An arginine on a loop of maleylacetoacetate isomerase, directly after a tyrosine and a phenylalanine, is the most distinctive residue of this target site. It places a positive charge beside an aromatic surface, and a minibinder of 64 residues is modelled against both.

Target sequence: MSSSKPILYSYFRSSCTWRVRIVLAHKGIDYENNPVNLLKQEQVGDEFKKVNPMGQIPSLVIGNQTLSQSMSIMEYLEEVYPDKPMLPKDPLSRAKVREICEIIASGIQPLQNLSVLKKIGDEKKMEWAQFHINKGFIALEETLSKSAGKYCVGDEVSLADCCLVPQVYNANRFQVDLVPFPTIVRINESLSSLEAFKAAHPSNQPDCPEDLK

Starting binder: MDFSKMTQEELIEFADEIDRLYKEAEEKGDSEIKIKADAYDMALHDHAFAVGNKEILNKLVAML

Predicted starting complex, target first:
Amino acid sequence: MSSSKPILYSYFRSSCTWRVRIVLAHKGIDYENNPVNLLKQEQVGDEFKKVNPMGQIPSLVIGNQTLSQSMSIMEYLEEVYPDKPMLPKDPLSRAKVREICEIIASGIQPLQNLSVLKKIGDEKKMEWAQFHINKGFIALEETLSKSAGKYCVGDEVSLADCCLVPQVYNANRFQVDLVPFPTIVRINESLSSLEAFKAAHPSNQPDCPEDLK
Amino acid sequence: MDFSKMTQEELIEFADEIDRLYKEAEEKGDSEIKIKADAYDMALHDHAFAVGNKEILNKLVAML
């Protein structure tokens, strides 16, 4: 299983792909990066849809199998690369990590997908994104106030942290006021200095043009 | 690219260039132009955010 080199269908600016890159970097997993052409995704859709029927990134190809959905991919990587675990052993703590992941991955980020923003329209998309991020961050801040130590859950980096960092970047992109969310801000700042989070940053990806690196 | 050495007017012109690149990428179906625009957008945003340049941040959010 682990003998085949995974192939990550990716884009350097993808929030959900960023989550997977953090796990790959944290665990030191060697993988092949295969950037997806977002403008031509429909034109090459039949080939990519054979890889992922939903036509979404990230997708992780392992041998002749494909996993989609960043949460599913991250959980798979946790199971097959158990070194440097990103889930705690205690069942309640594991559930707390997953709860935080789902607040972000199910409750916040999908509402900022390009397809959604295009349907909302240019005049309302900023207000739309700000509203949903703020609403989700209220719940997230409350949750983190009870779970956090150095990071989202206690003092060890977890899958929750992998979801948090890309979402805070997105919050800043939409100019969400983060003053009400001091725990979110503190954790994000602590994570930004870690090597795996630096390596996973979009600016450090091979598909990010060299003239800006 | 060192945005800290650019005037506010130069930053505005660069943001306008990013917008033009997005439009060109869409018109031509050219993914390399889109990748360049996305990278420029990210770099300018990260600078503007770090220094608190609200005018530039507002221009960039309109391109999302």

The binder's second helix lies across this arginine, R13, and extends toward target Y169 and R173, while its third helix meets target M126 and Q175. All structures and changes in binding described here are predictions, not measurements. Each round alters the running best binder, and substitutions are carried forward only where stated.

## Round 1: D46T

D46T is predicted to be deleterious. In the second helix, D46 hydrogen-bonds to target Y169 and rests against it, whereas threonine makes no lasting contact. The branched, uncharged side chain probably cannot reach the tyrosine as the carboxylate does.

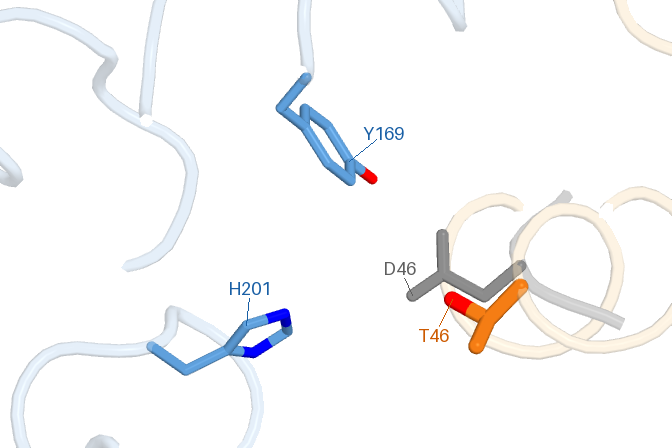
D46T beside target Y169 and H201, with the old side chain in gray, the new one in orange and target residues in blue. Dashes in these pictures mark polar contacts in a single prediction; only those that persist from model to model count as bonds in the text.

## Round 2: L57Y

The predicted effect of L57Y, in the third helix, is negative. The backbone of L57 hydrogen-bonds to target Q175; tyrosine instead leans on Q175 and bonds to the backbone of target N172. Elsewhere, binder I35 moves from target P209 to F12, suggesting that the larger ring shifts the fit.

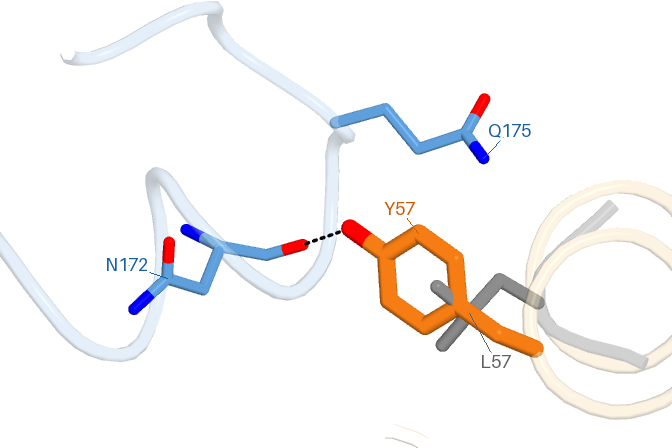
L57Y with target N172 and Q175.

## Round 3: D46V

D46V is computed to be strongly unfavorable. The binder can no longer be placed reliably on the target. Valine resembles threonine in shape but has no polar group, which is consistent with the hydrogen bond to target Y169 being important.

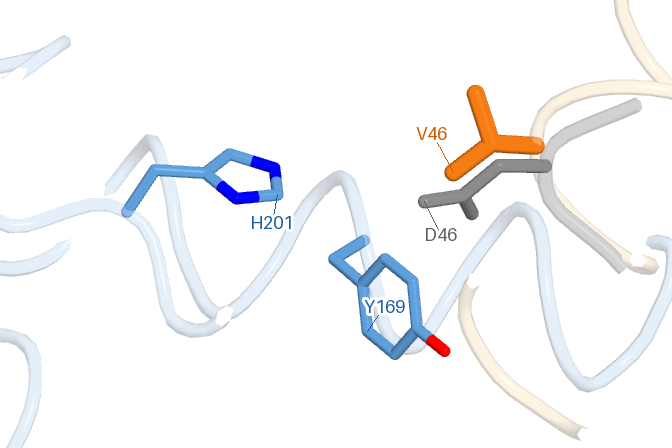
D46V with target Y169 and H201.

## Round 4: S31Q/A39I/D41F/L57Y

Together, S31Q/A39I/D41F/L57Y have a strongly negative predicted effect. No dependable bound arrangement emerges, so only the old contacts offer clues. Phenylalanine cannot replace the salt bridges from D41 to target R13 and R173, and isoleucine may crowd target F12 and P209, where A39 sits. S31 also had a hydrogen bond to target N37, and L57Y is already unfavorable alone, so the cause remains open.

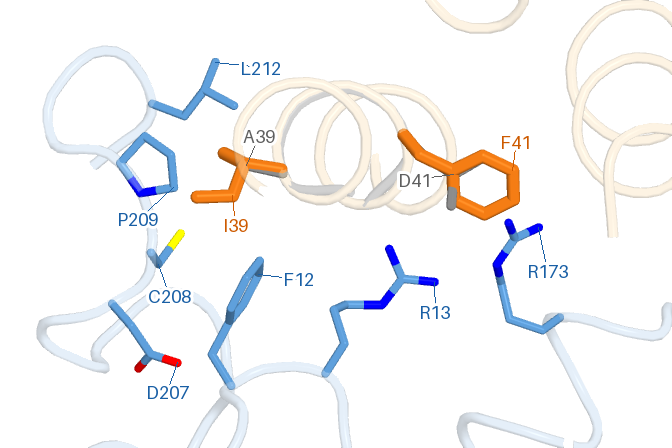
A39I and D41F laid onto the earlier design's pose, near target F12, R13, R173 and P209.

## Round 5: I35K/L64F

I35K/L64F is predicted to be highly deleterious, and the binder's position becomes uncertain. In the running best, I35 lies against target Y11 and P209, and the terminal L64 against target R173 and F174. Either a charge in the first patch or a bulky ring in the second could be responsible.

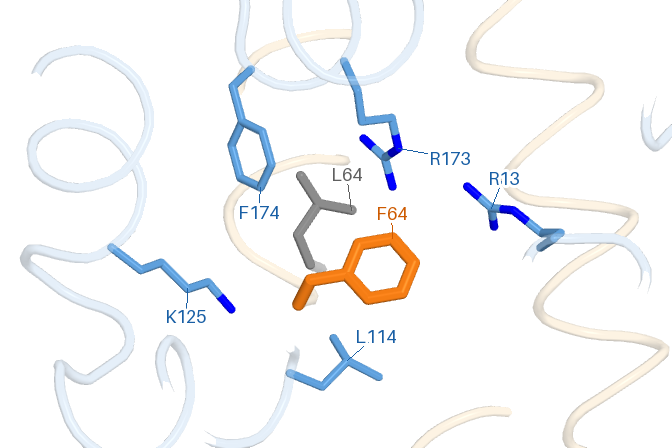
L64F among target R13, L114, K125, R173 and F174.

## Round 6: A39I/D46E/K54R/N58D

The combination A39I/D46E/K54R/N58D is computed to be very unfavorable, leaving no well-defined complex. Binder K54 only grazes target Q175, while N58 hydrogen-bonds to it. Added bulk beside target F12, or a carboxylate that overshoots target Y169, could explain the loss, though neither is tested alone.

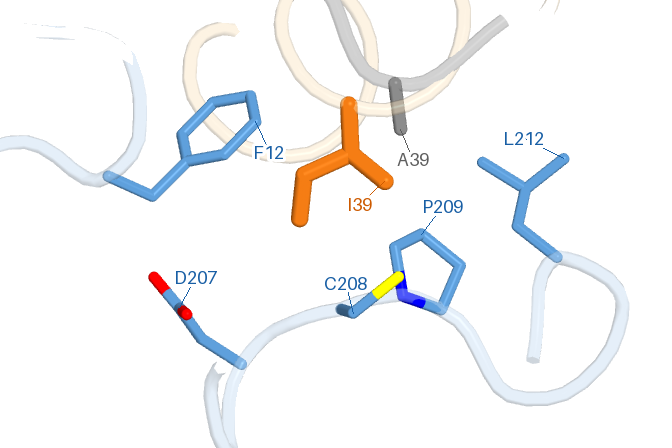
A39I with target F12, D207, C208, P209 and L212.

## Round 7: D38E/M42N/V61F/A62P

For D38E/M42N/V61F/A62P, the predicted effect is strongly negative, and the docking is unresolved. D38 hydrogen-bonds to target Y11, and both D38 and M42 nestle against target F12 and R13, so lengthening one and shortening the other may disturb a close fit. In the third helix, phenylalanine adds bulk beside target M126, and proline may distort the backbone.

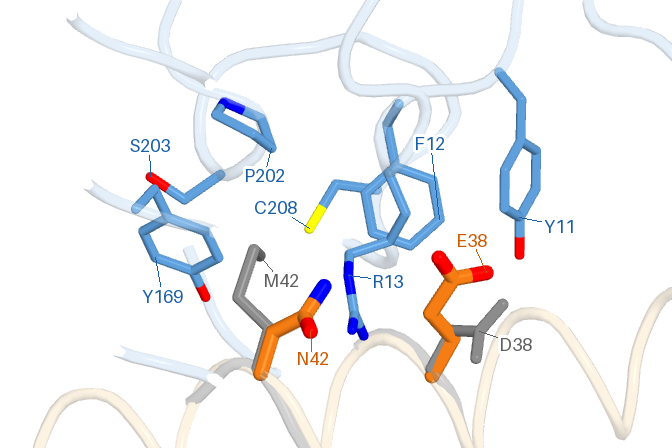
M42N and D38E laid onto the earlier design's pose, near target Y11, F12, R13, P202 and S203.

## Round 8: M1R/Y40R

M1R/Y40R is predicted to be neutral. Binder position 40 exchanges a hydrogen bond with target D211 for a salt bridge and stays against target L212, while position 1 remains peripheral. A new charge pair need not help, perhaps because both partners must shed water to form it.

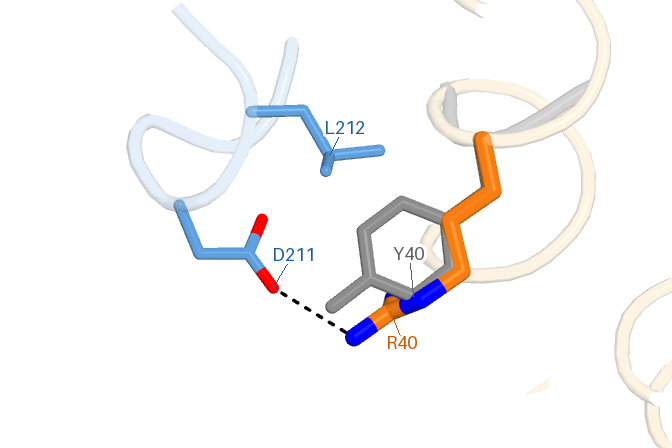
Y40R with target D211 and L212.

## Round 9: H45F

H45F is predicted to be beneficial and is carried forward. Histidine at this second-helix position rests only on target R173, whereas phenylalanine also covers target Y169 and N172. The larger, nonpolar ring probably suits the surface formed by the tyrosine ring and the carbon portions of its polar neighbours.

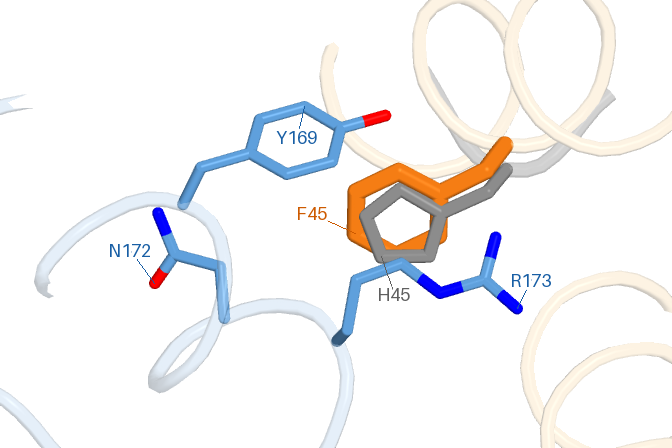
H45F with target Y169, N172 and R173.

## Round 10: K34E/F45H/F49L/V51T

K34E/F45H/F49L/V51T is computed to be unfavorable. Restoring histidine gives up the contact with target Y169, which the previous round suggests is part of the cost. Binder position 34 also loses target L38 while keeping L39. Leucine at binder position 49 still reaches target N172, and position 51 has no stable contact before or after.

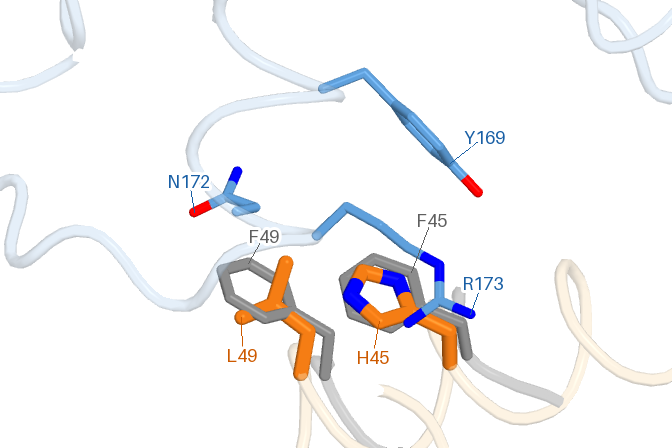
F45H and F49L with target Y169, N172 and R173.

## Round 11: G29D/I35W/D38L/D46L

G29D/I35W/D38L/D46L is predicted to be severely deleterious, with no trustworthy placement of the binder. Leucine approximates aspartate in shape but cannot make its side-chain hydrogen bonds to target Y11 and Y169. That loss is a plausible cause, although the large tryptophan and the replacement of a loop glycine may contribute.

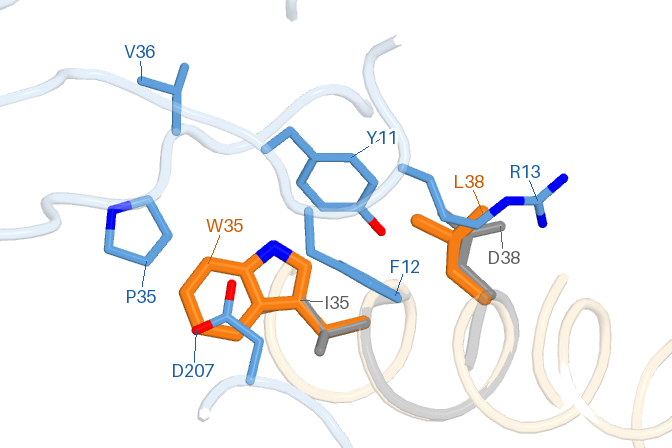
D38L and I35W laid onto the earlier design's pose, near target Y11, F12, R13 and D207.

## Round 12: I35T/L64I

The predicted effect of I35T/L64I is positive, and both substitutions join the running best. I35, by now against target Y11 and D207, gives way to a smaller threonine touching target P209. At the binder's terminus, isoleucine keeps the backbone hydrogen bond to target K125 and the contact with F174, but trades target R173 for M126. This more hydrophobic setting may help, though the pair shares the credit.

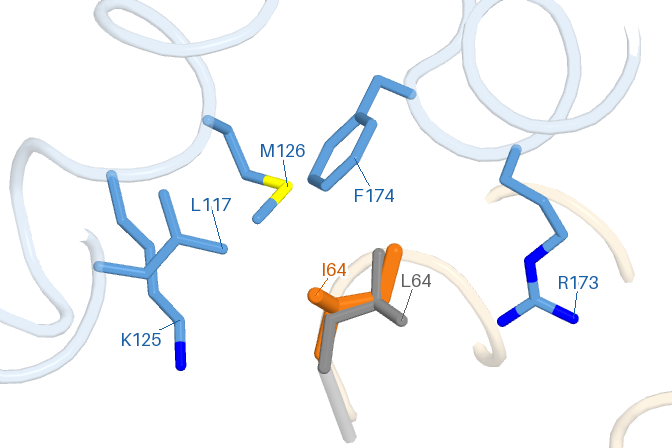
L64I among target L117, K125, M126, R173 and F174.

## Round 13: F49V

F49V is computed to be strongly unfavorable. Late in the second helix, F49 lies against target N172, while valine finds no steady partner. The backbone bond from binder L57 to target Q175 also disappears. Since leucine retained the N172 contact in round 10, reach seems to matter here.

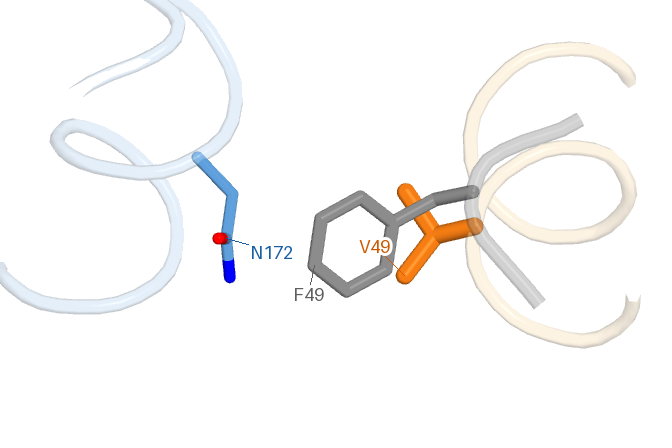
F49V with target N172.

## Round 14: F14M/K34I/A39G/N58D

F14M/K34I/A39G/N58D is computed to be favorable, and all four substitutions are kept. The contacts do not explain the gain. Binder position 34 loosens its contact with target L39, position 39 now only brushes target F12 and P209, and binder T35 loses P209. D58 preserves the hydrogen bond to target Q175, and position 14, in the first helix, still makes no lasting target contact.

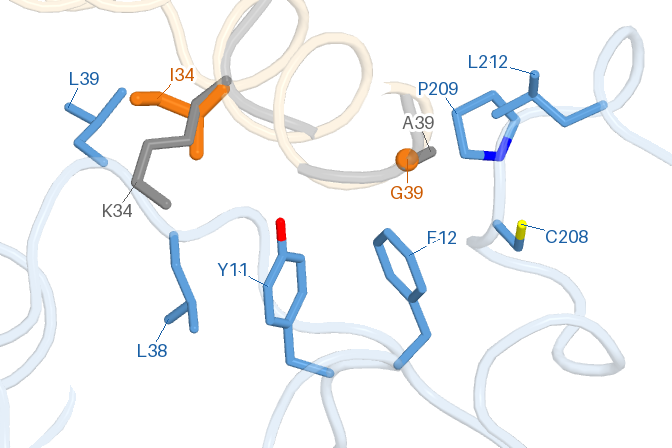
A39G and K34I with target Y11, F12, L38, L39, P209 and L212.

## Round 15: D41P

D41P has a strongly negative predicted effect, and no reliable complex is obtained. Proline removes the carboxylate that bridges target R13 and R173, and it lacks the backbone hydrogen needed in the middle of a helix. Lost charge and helix distortion may both matter.

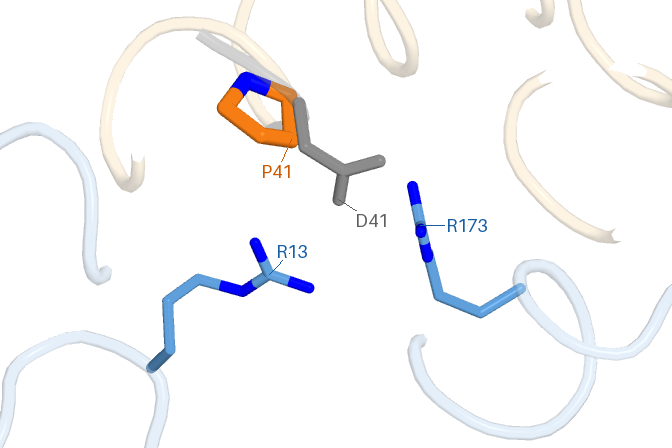
D41P laid onto the earlier design's pose, with target R13 and R173.

## Round 16: M42Y

M42Y is predicted to be deleterious. Methionine fits among target F12, R13, P202 and S203. Tyrosine leaves F12 and S203 for target Y169 and R173, and binder D38 exchanges its backbone bond to R13 for a salt bridge. A flexible chain probably fills this recess better than a rigid ring.

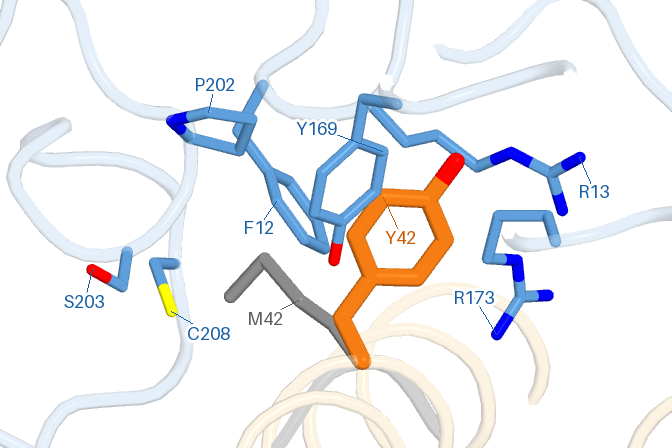
M42Y among target F12, R13, Y169, R173, P202 and S203.

## The resulting design

The overall best design comes from round 14. It carries F14M/K34I/I35T/A39G/H45F/N58D/L64I, and its predicted improvement over the start is large.

Final binder: MDFSKMTQEELIEMADEIDRLYKEAEEKGDSEIITKADGYDMALFDHAFAVGNKEILDKLVAMI

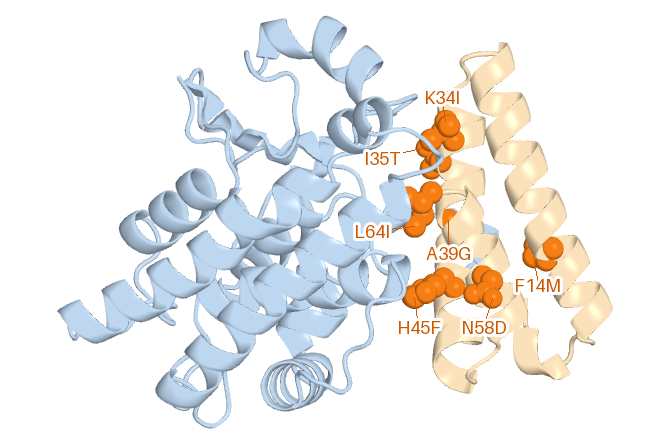
The whole final complex, with the target in pale blue, the binder in pale orange and side chains that differ from the start as orange spheres.

The predictions favor a second helix with well-placed aspartates: D38 for target Y11 and R13, D41 for target R13 and R173, and D46 for target Y169. Among these, they favor a flexible methionine at binder position 42, phenylalanine at 45, and a side chain with the reach of phenylalanine at 49. Binder position 40 accepts tyrosine or arginine opposite target D211.

Less certainly, because the substitutions came in groups, they favor small residues at binder positions 35 and 39, a hydrogen-bond partner for target Q175 at 58, and isoleucine against target F174 at 64. They argue against replacing the aspartates with nonpolar residues, putting proline in the contact helices, shortening position 49 to valine, or placing tyrosine at 42 or 57.